Designing a minibinder against an Mth938 domain-containing protein

A cysteine at the very end of the target's chain is the most distinctive residue of this binding site. It shares the site with a tryptophan, a methionine, two histidines and several charged and small residues, mostly in loops. The target is an Mth938 domain-containing protein from Euteleostomi, possibly one domain of it, and the binder has 79 residues. Nothing here is measured: every structure and every change in binding is a computed prediction.

Target sequence: MASPTIASLSWGQMKVQGSTLTYKDCKVWPGGSRAWDWRETGTEHSPGVQPADVKEVAEKGVQTLVIGRGMSEALKVPPSTVEYLQKQGINVRVLQTEQAVKEYNALVAQGVRVGGVFHSTC

Starting binder: SARRRFERFKRELYRLLARRRFSFREIERLFEENGLSEEALYAMFDVIDRSEGESFEELFEEIEEVLLPYYIRDVVLNQ

Predicted complex (target, then binder):
């Protein structure tokens, strides 16, 4: 399954190819997307993105996982989360969300099995 | 006075947040320079993150309300 393209990004709004939903926070993987609901994991800006936030995407067999850490880069990504992914052989990219979407879409265009989690506010 | 310092802090915070793109580092530095804790910083970001459909003025009023207790605790009472 090909990774869907992120069709648009603005403050608090993301659209993903193949989805009719508009997301504030989203998870994407080869063949799908869904809302990234921080209540499921108890995530807050600090200490930031937890292994549980990326587990679902990692389990889809991605080569690279892109983390958009917010339009203002306020969302922390602890080293433990990066290490969790790296131990599974996943290349990790942590970027400001506009840059993250640009890099994610470039990887999609290259045919990489890329996944991501994206925070579209601060 | 502490009240005048808080008003100056709020004016600078307003100016930084009103920009189309504000940087975490600029905001973090402002909080640090004024003696506000990291806890206060993230309380503000949580307010901004939950904002939906509000005007900037309404959002900033909420930020002021959230930050006042932190300013009292972190700056006024910690002197």
């Amino acid at each position: 399954m090909a990774s869907p393209t992120i069709a648009s990004l603005s403050w608090g709004q993301m659209k993903v190819q193949g989805s009719t939903l508009t997301y504030k926070d989203c998870k994407v993987w080869p063949g799908g997307s869904r809302a990234w609901d921080w209540r499921e994991t108890g995530t807050e800006h600090s200490p930031g993105v937890q292994p549980a936030d990326v587990k679902e995407v990692a389990e889809k067999g991605v080569q690279t996982l892109v983390i958009g850490r917010g339009m203002s880069e306020a969302l922390k990504v602890p080293p433990s989360t990066v290490e969790y992914l790296q131990k599974q052989g996943i290349n990790v990219r942590v970027l400001q969300t506009e840059q993250a979407v640009k890099e994610y879409n470039a990887l999609v265009a290259q045919g990489v099995r890329v996944g991501g989690v994206f925070h579209s506010t601060c | 006075s502490a009240r005048r310092r808080f008003e100056r802090f709020k004016r600078e915070l307003y100016r930084l947040l009103a920009r189309r793109r504000f940087s975490f580092r600029e905001i973090e530095r402002l909080f640090e320079e004024n003696g506000l804790s990291e806890e206060a910083l993230y309380a503000m970001f949580d307010v901004i993150d939950r904002s939906e459909g509000e005007s900037f003025e309404e959002l900033f009023e909420e930020i002021e309300e959230v930050l006042l207790p932190y300013y009292i605790r972190d700056v006024v009472l910690n002197q």

At the start, binder loop residues R21 and F22, with F24 in helix 2, meet target W11, S72, A74 and E98. Helix 3 supplies the other contacts, through binder E38, Y42, F45, D46, I48 and D49. Each design makes one edit to the current lead, the best binder so far.

Design 1. The takeaway for F22Y is that predicted binding holds steady. In the binder's loop, F22 packs against target W11 and S72. Tyrosine keeps the S72 contact and forms a backbone hydrogen bond there, but loses W11. The gain and loss may offset each other, and the starting binder remains the current lead.

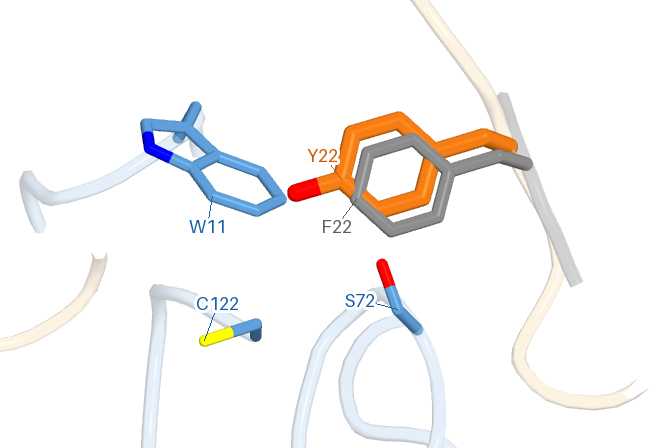
F22Y beside target W11, S72 and C122, with the old side chain gray, the new one orange and target residues blue. Here and below, any dashes link polar atoms that lie close in one sampled model; a bond that most other predictions lack is treated as absent in the text.

Design 2. If E38Q is built into helix 3, the target is expected to find the binder an essentially unchanged partner. Glutamate forms a salt bridge with target K76, while glutamine, similar in shape but neutral, makes no lasting contact. The bridge therefore seems dispensable in this binder. E38 stays.

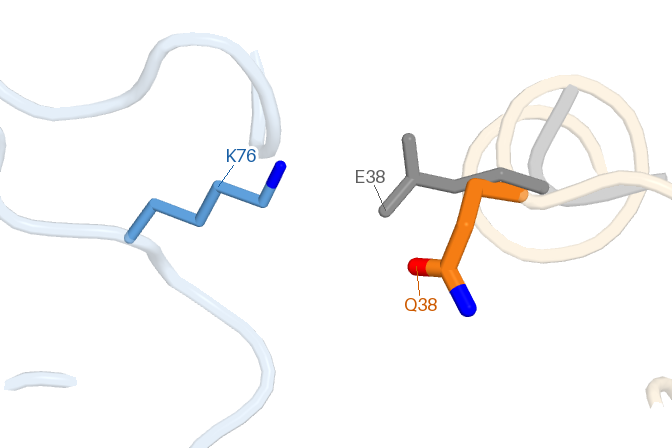
E38Q and target K76.

Design 3. Next comes R21I, predicted to bind far more tightly than the current lead. Arginine in the binder's loop pairs with target E98. Isoleucine gives up that salt bridge and lies against target W11 and M71. Covering these nonpolar side chains is plausibly worth more than an ion pair that must compete with water. R21I is carried forward.

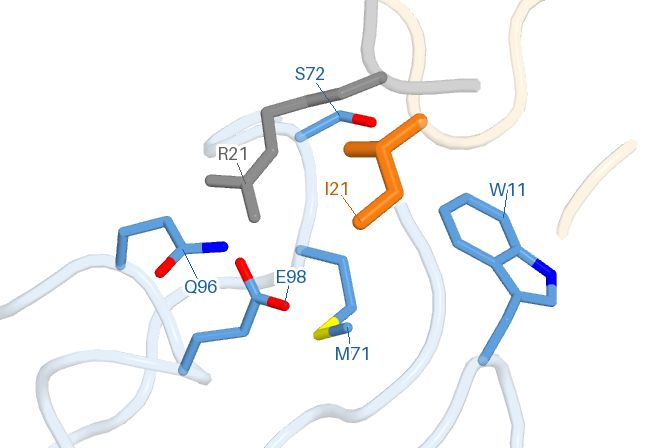
R21I among target W11, M71, S72, Q96 and E98.

Design 4. Here F22Y is evaluated alongside I21, and the resulting binder is computed to be far looser than the current lead. Both rings touch target W11, S72 and C122, and both residues make a backbone hydrogen bond to S72, so the contacts do not explain the drop. An edit that is neutral in one setting can be costly in another. F22 stays.

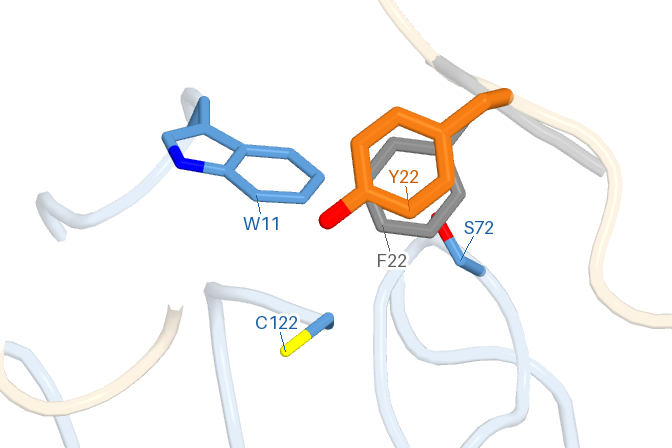
F22Y with target W11, S72 and C122.

Design 5. Predicted binding after F24I is improved. Phenylalanine in helix 2 rests only on target A74, whereas isoleucine reaches both S72 and A74. A smaller, branched side chain may fit this stretch of target loop more closely than a broad ring. I24 joins I21 in the current lead.

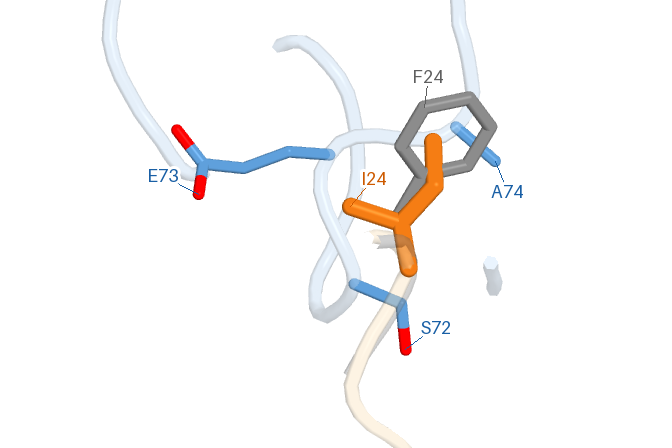
F24I next to target S72, E73 and A74.

Design 6. For F22Y, now with I21 and I24 in place, the takeaway is that modelled binding deteriorates sharply. Again the packing on target W11, S72 and C122 and the backbone bond to S72 are unchanged. The added hydroxyl may be hard to accommodate once isoleucine sits next door, though the contacts show no such cause. The current lead keeps F22.

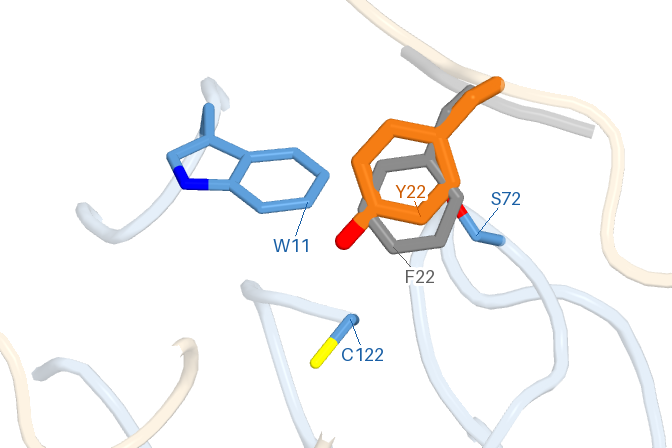
Target W11, S72 and C122 around the F22Y edit.

Design 7. With Y42L in helix 3, the target is predicted to find a much looser partner. Tyrosine spans target H45, S46 and K76, but leucine touches only S46. Binder D46 also loses its hydrogen bonds to target H45, along with its closeness to the like-charged target E44, while binder D49 gains bonds to H45 and the C122 backbone. These gains apparently cannot replace the ring's broad contact, and Y42 is retained.

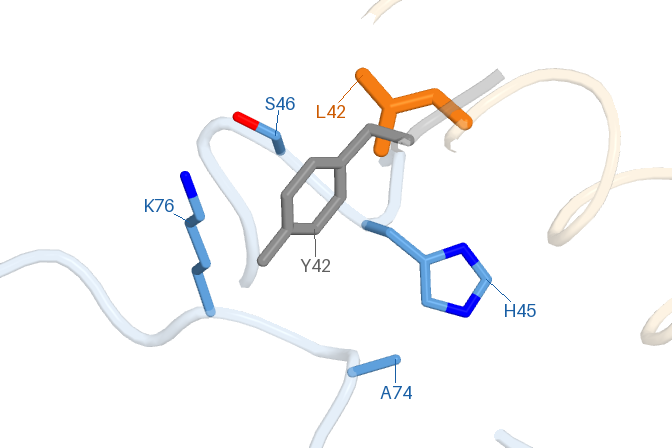
Y42L near target H45, S46, A74 and K76.

Design 8. We turn to D46K, probably indistinguishable from the current lead in predicted binding. This helix 3 aspartate hydrogen-bonds to target H45, including its backbone, but sits near the negative target E44. Lysine has no persistent contact. Elsewhere, binder F22 loses target W11, and binder D49 moves away from target D25 and bonds to the C122 backbone. Relief from repulsion may balance the lost contacts. D46 stays.

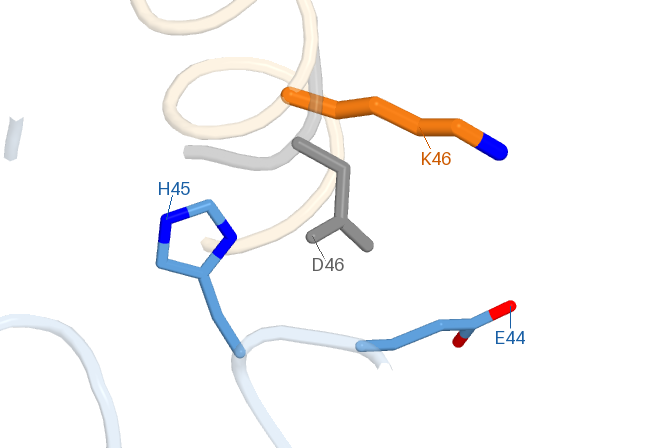
D46K with target E44 and H45.

Design 9. The edit under evaluation is E38F, and the result is a looser modelled binder than the current lead. Phenylalanine packs against target K76 in place of the salt bridge. A ring can lie along a lysine's carbon chain, but that seems a poor substitute for a polar partner here. The edit is dropped.

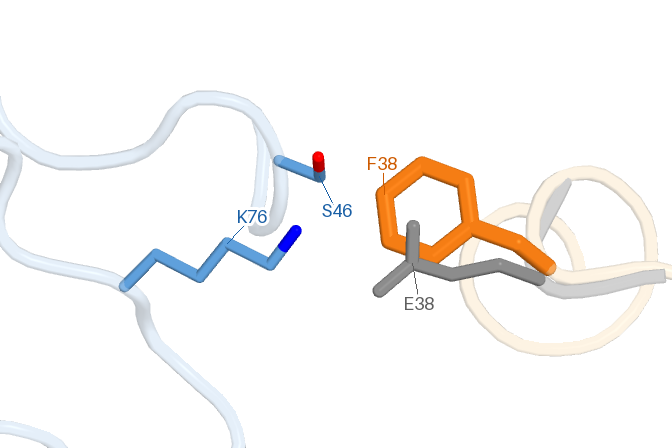
E38F beside target S46 and K76.

Design 10. Binding after E38L is reduced, according to the prediction. Leucine loses the bridge to target K76 and finds no stable contact. Glutamine also lost it, without penalty, in the starting binder. Position 38 may therefore prefer polar side chains, or the bridge may matter more in the current lead. E38 is kept.

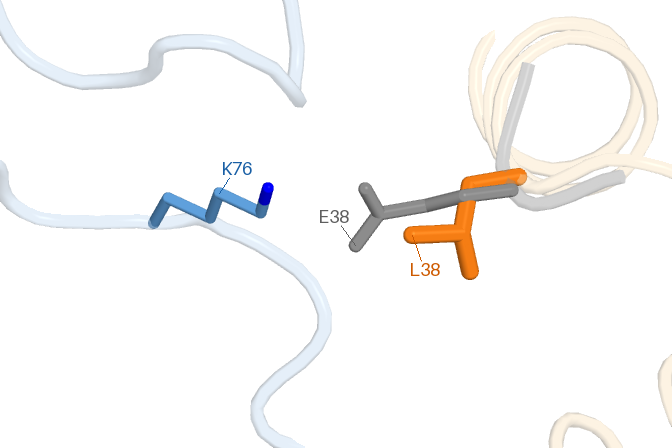
E38L and target K76.

Design 11. The takeaway for Y42E is that computed binding weakens. Glutamate packs against target E44 and H45 and hydrogen-bonds to H45, but it leaves S46 and K76 and brings negative charge close to E44. Binder E38 loses its salt bridge and binder F22 loses target W11. Binder D46 draws away from E44, and binder D49 gains bonds to H45 and the C122 backbone. Repulsion and the missing ring probably outweigh the new bonds, so Y42 stays.

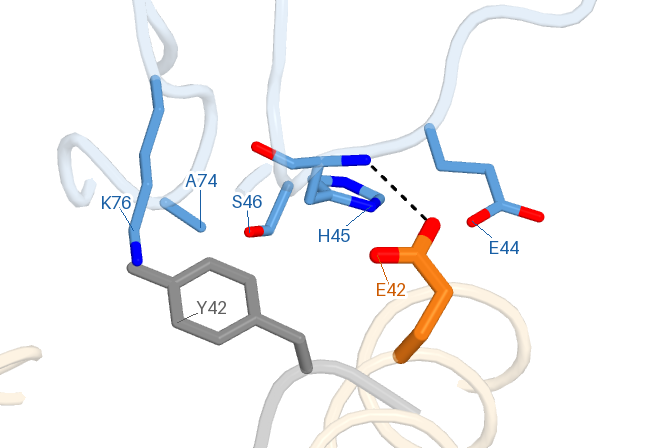
Y42E among target E44, H45, S46, A74 and K76.

Design 12. If Y42D is introduced, the target is expected to find a far looser partner. Aspartate touches and hydrogen-bonds to target S46 and forms a salt bridge with K76, but loses tyrosine's packing on H45 and K76. Binder D49 again gains bonds to H45 and the C122 backbone, while parting from target D25 and losing its bridge to target K24. Even well-matched polar contacts seem unable to stand in for the ring. The current lead is unchanged.

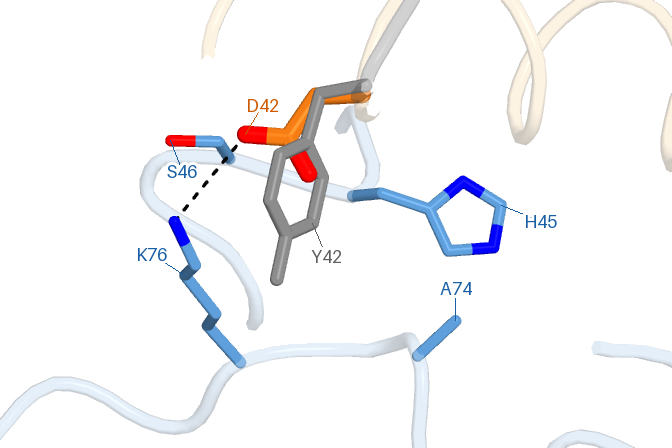
Y42D near target H45, S46, A74 and K76.

Design 13. Now consider I21W, predicted to be far looser than the current lead. Tryptophan keeps isoleucine's contacts with target W11 and M71 and adds E98, while binder D46 loses its bond to the backbone of target H45. The bulky ring may crowd the loop or shield E98 from water. Touching more residues does not guarantee a better fit, and I21 stays.

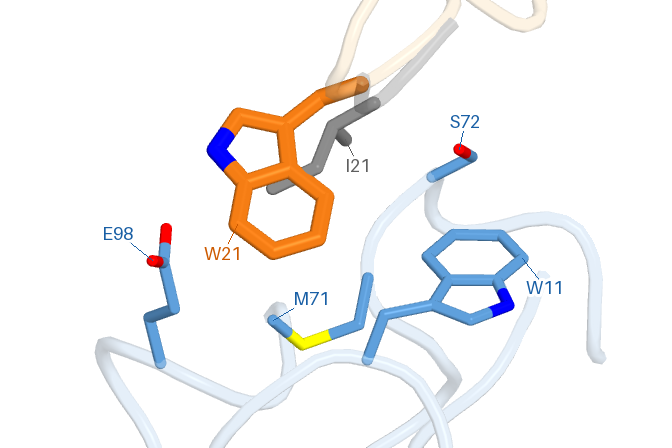
I21W with target W11, M71, S72 and E98.

Design 14. When I24T is evaluated, the resulting binder is computed to be tighter than the current lead. Isoleucine packs against target S72 and A74. Threonine trades this packing for a hydrogen bond to the S72 backbone, and binder D46 loses its bond to the target H45 backbone. A small side chain with a hydroxyl plausibly suits the loop's accessible backbone. T24 is carried forward.

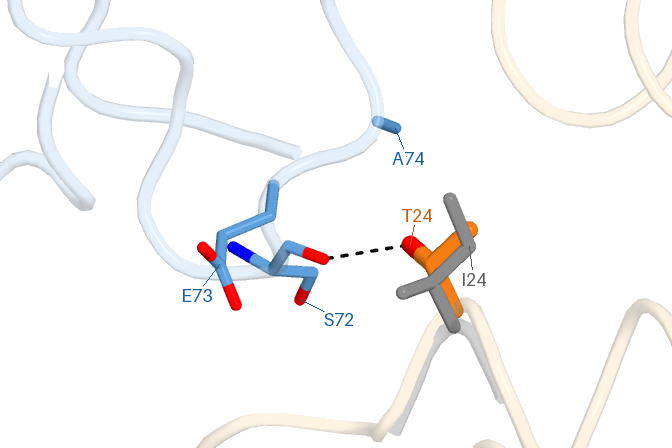
I24T next to target S72, E73 and A74.

Design 15. Predicted binding after R20K is about the same. This loop arginine only grazes target W11 and E98, and lysine only grazes W11. Binder I21, which lacks its W11 contact in the current lead, regains it. A conservative swap at the rim would be expected to matter little, and R20 stays.

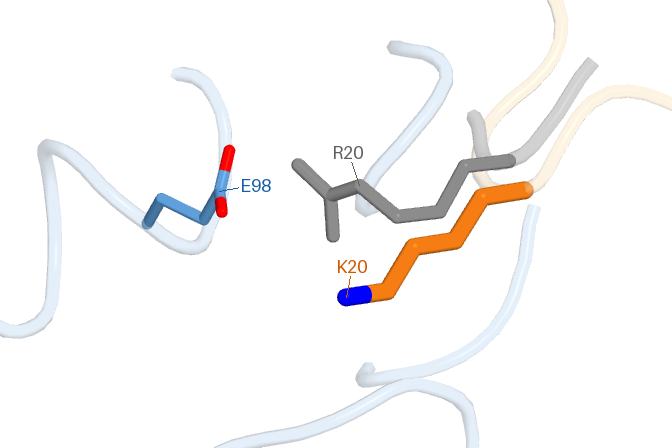
R20K and target E98.

Design 16. For Y42L, this time with T24 present, the takeaway is that modelled binding deteriorates. Leucine again keeps target S46 but loses H45 and K76. Binder D49 gains bonds to H45 and the C122 backbone, loses its bridge to target K24 and leaves target D25, while binder D46 leaves target E44. The ring's reach again appears hard to replace, and Y42 stays.

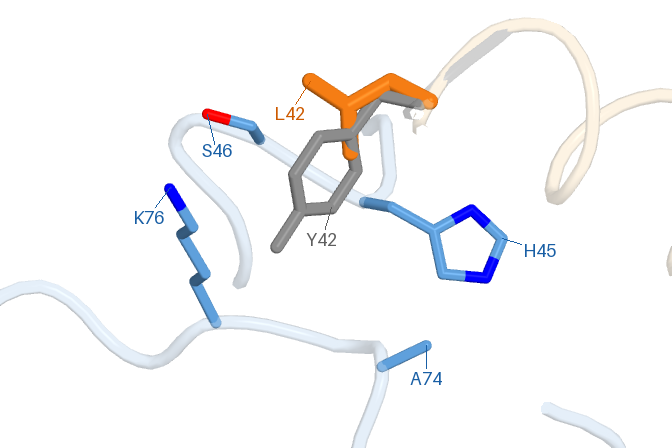
Target H45, S46, A74 and K76 around the Y42L edit.

The best binder overall is design 14, which carries R21I and F24T relative to the start. It is predicted to bind far more tightly than the starting binder, and its interface is modelled with confidence.

Final binder: SARRRFERFKRELYRLLARRIFSTREIERLFEENGLSEEALYAMFDVIDRSEGESFEELFEEIEEVLLPYYIRDVVLNQ

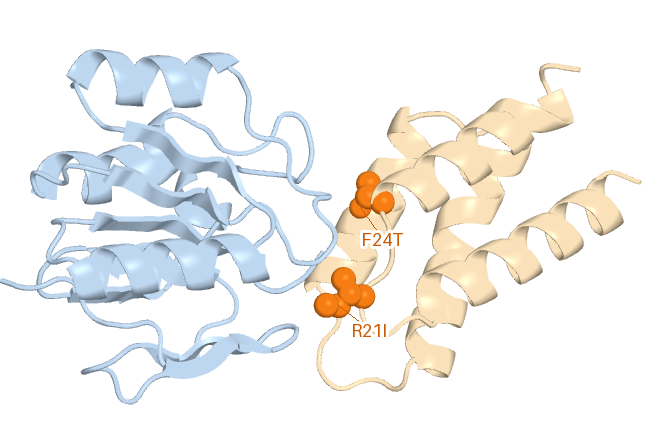
The final complex, with the target pale blue, the binder pale orange and side chains that differ from the start as orange spheres.

What does this target want? In the binder's loop, the predictions favor a compact nonpolar residue at 21, with isoleucine against target M71, and phenylalanine at 22 against target W11, S72 and C122. At binder position 24 they favor a small residue, best of all threonine bonded to the S72 backbone.

On helix 3, they favor tyrosine at 42 across target H45, S46 and K76, and a polar residue at 38, such as glutamate paired with K76. Binder F45 and I48 cover target C122, and binder D49 engages target K24, H45, H119 and T121, but these positions go unedited, so their preferences are unknown. Binder positions 20 and 46 tolerate lysine. The predictions disfavor arginine or tryptophan at 21, tyrosine at 22 once I21 is present, nonpolar residues at 38, and leucine or an acidic residue at 42.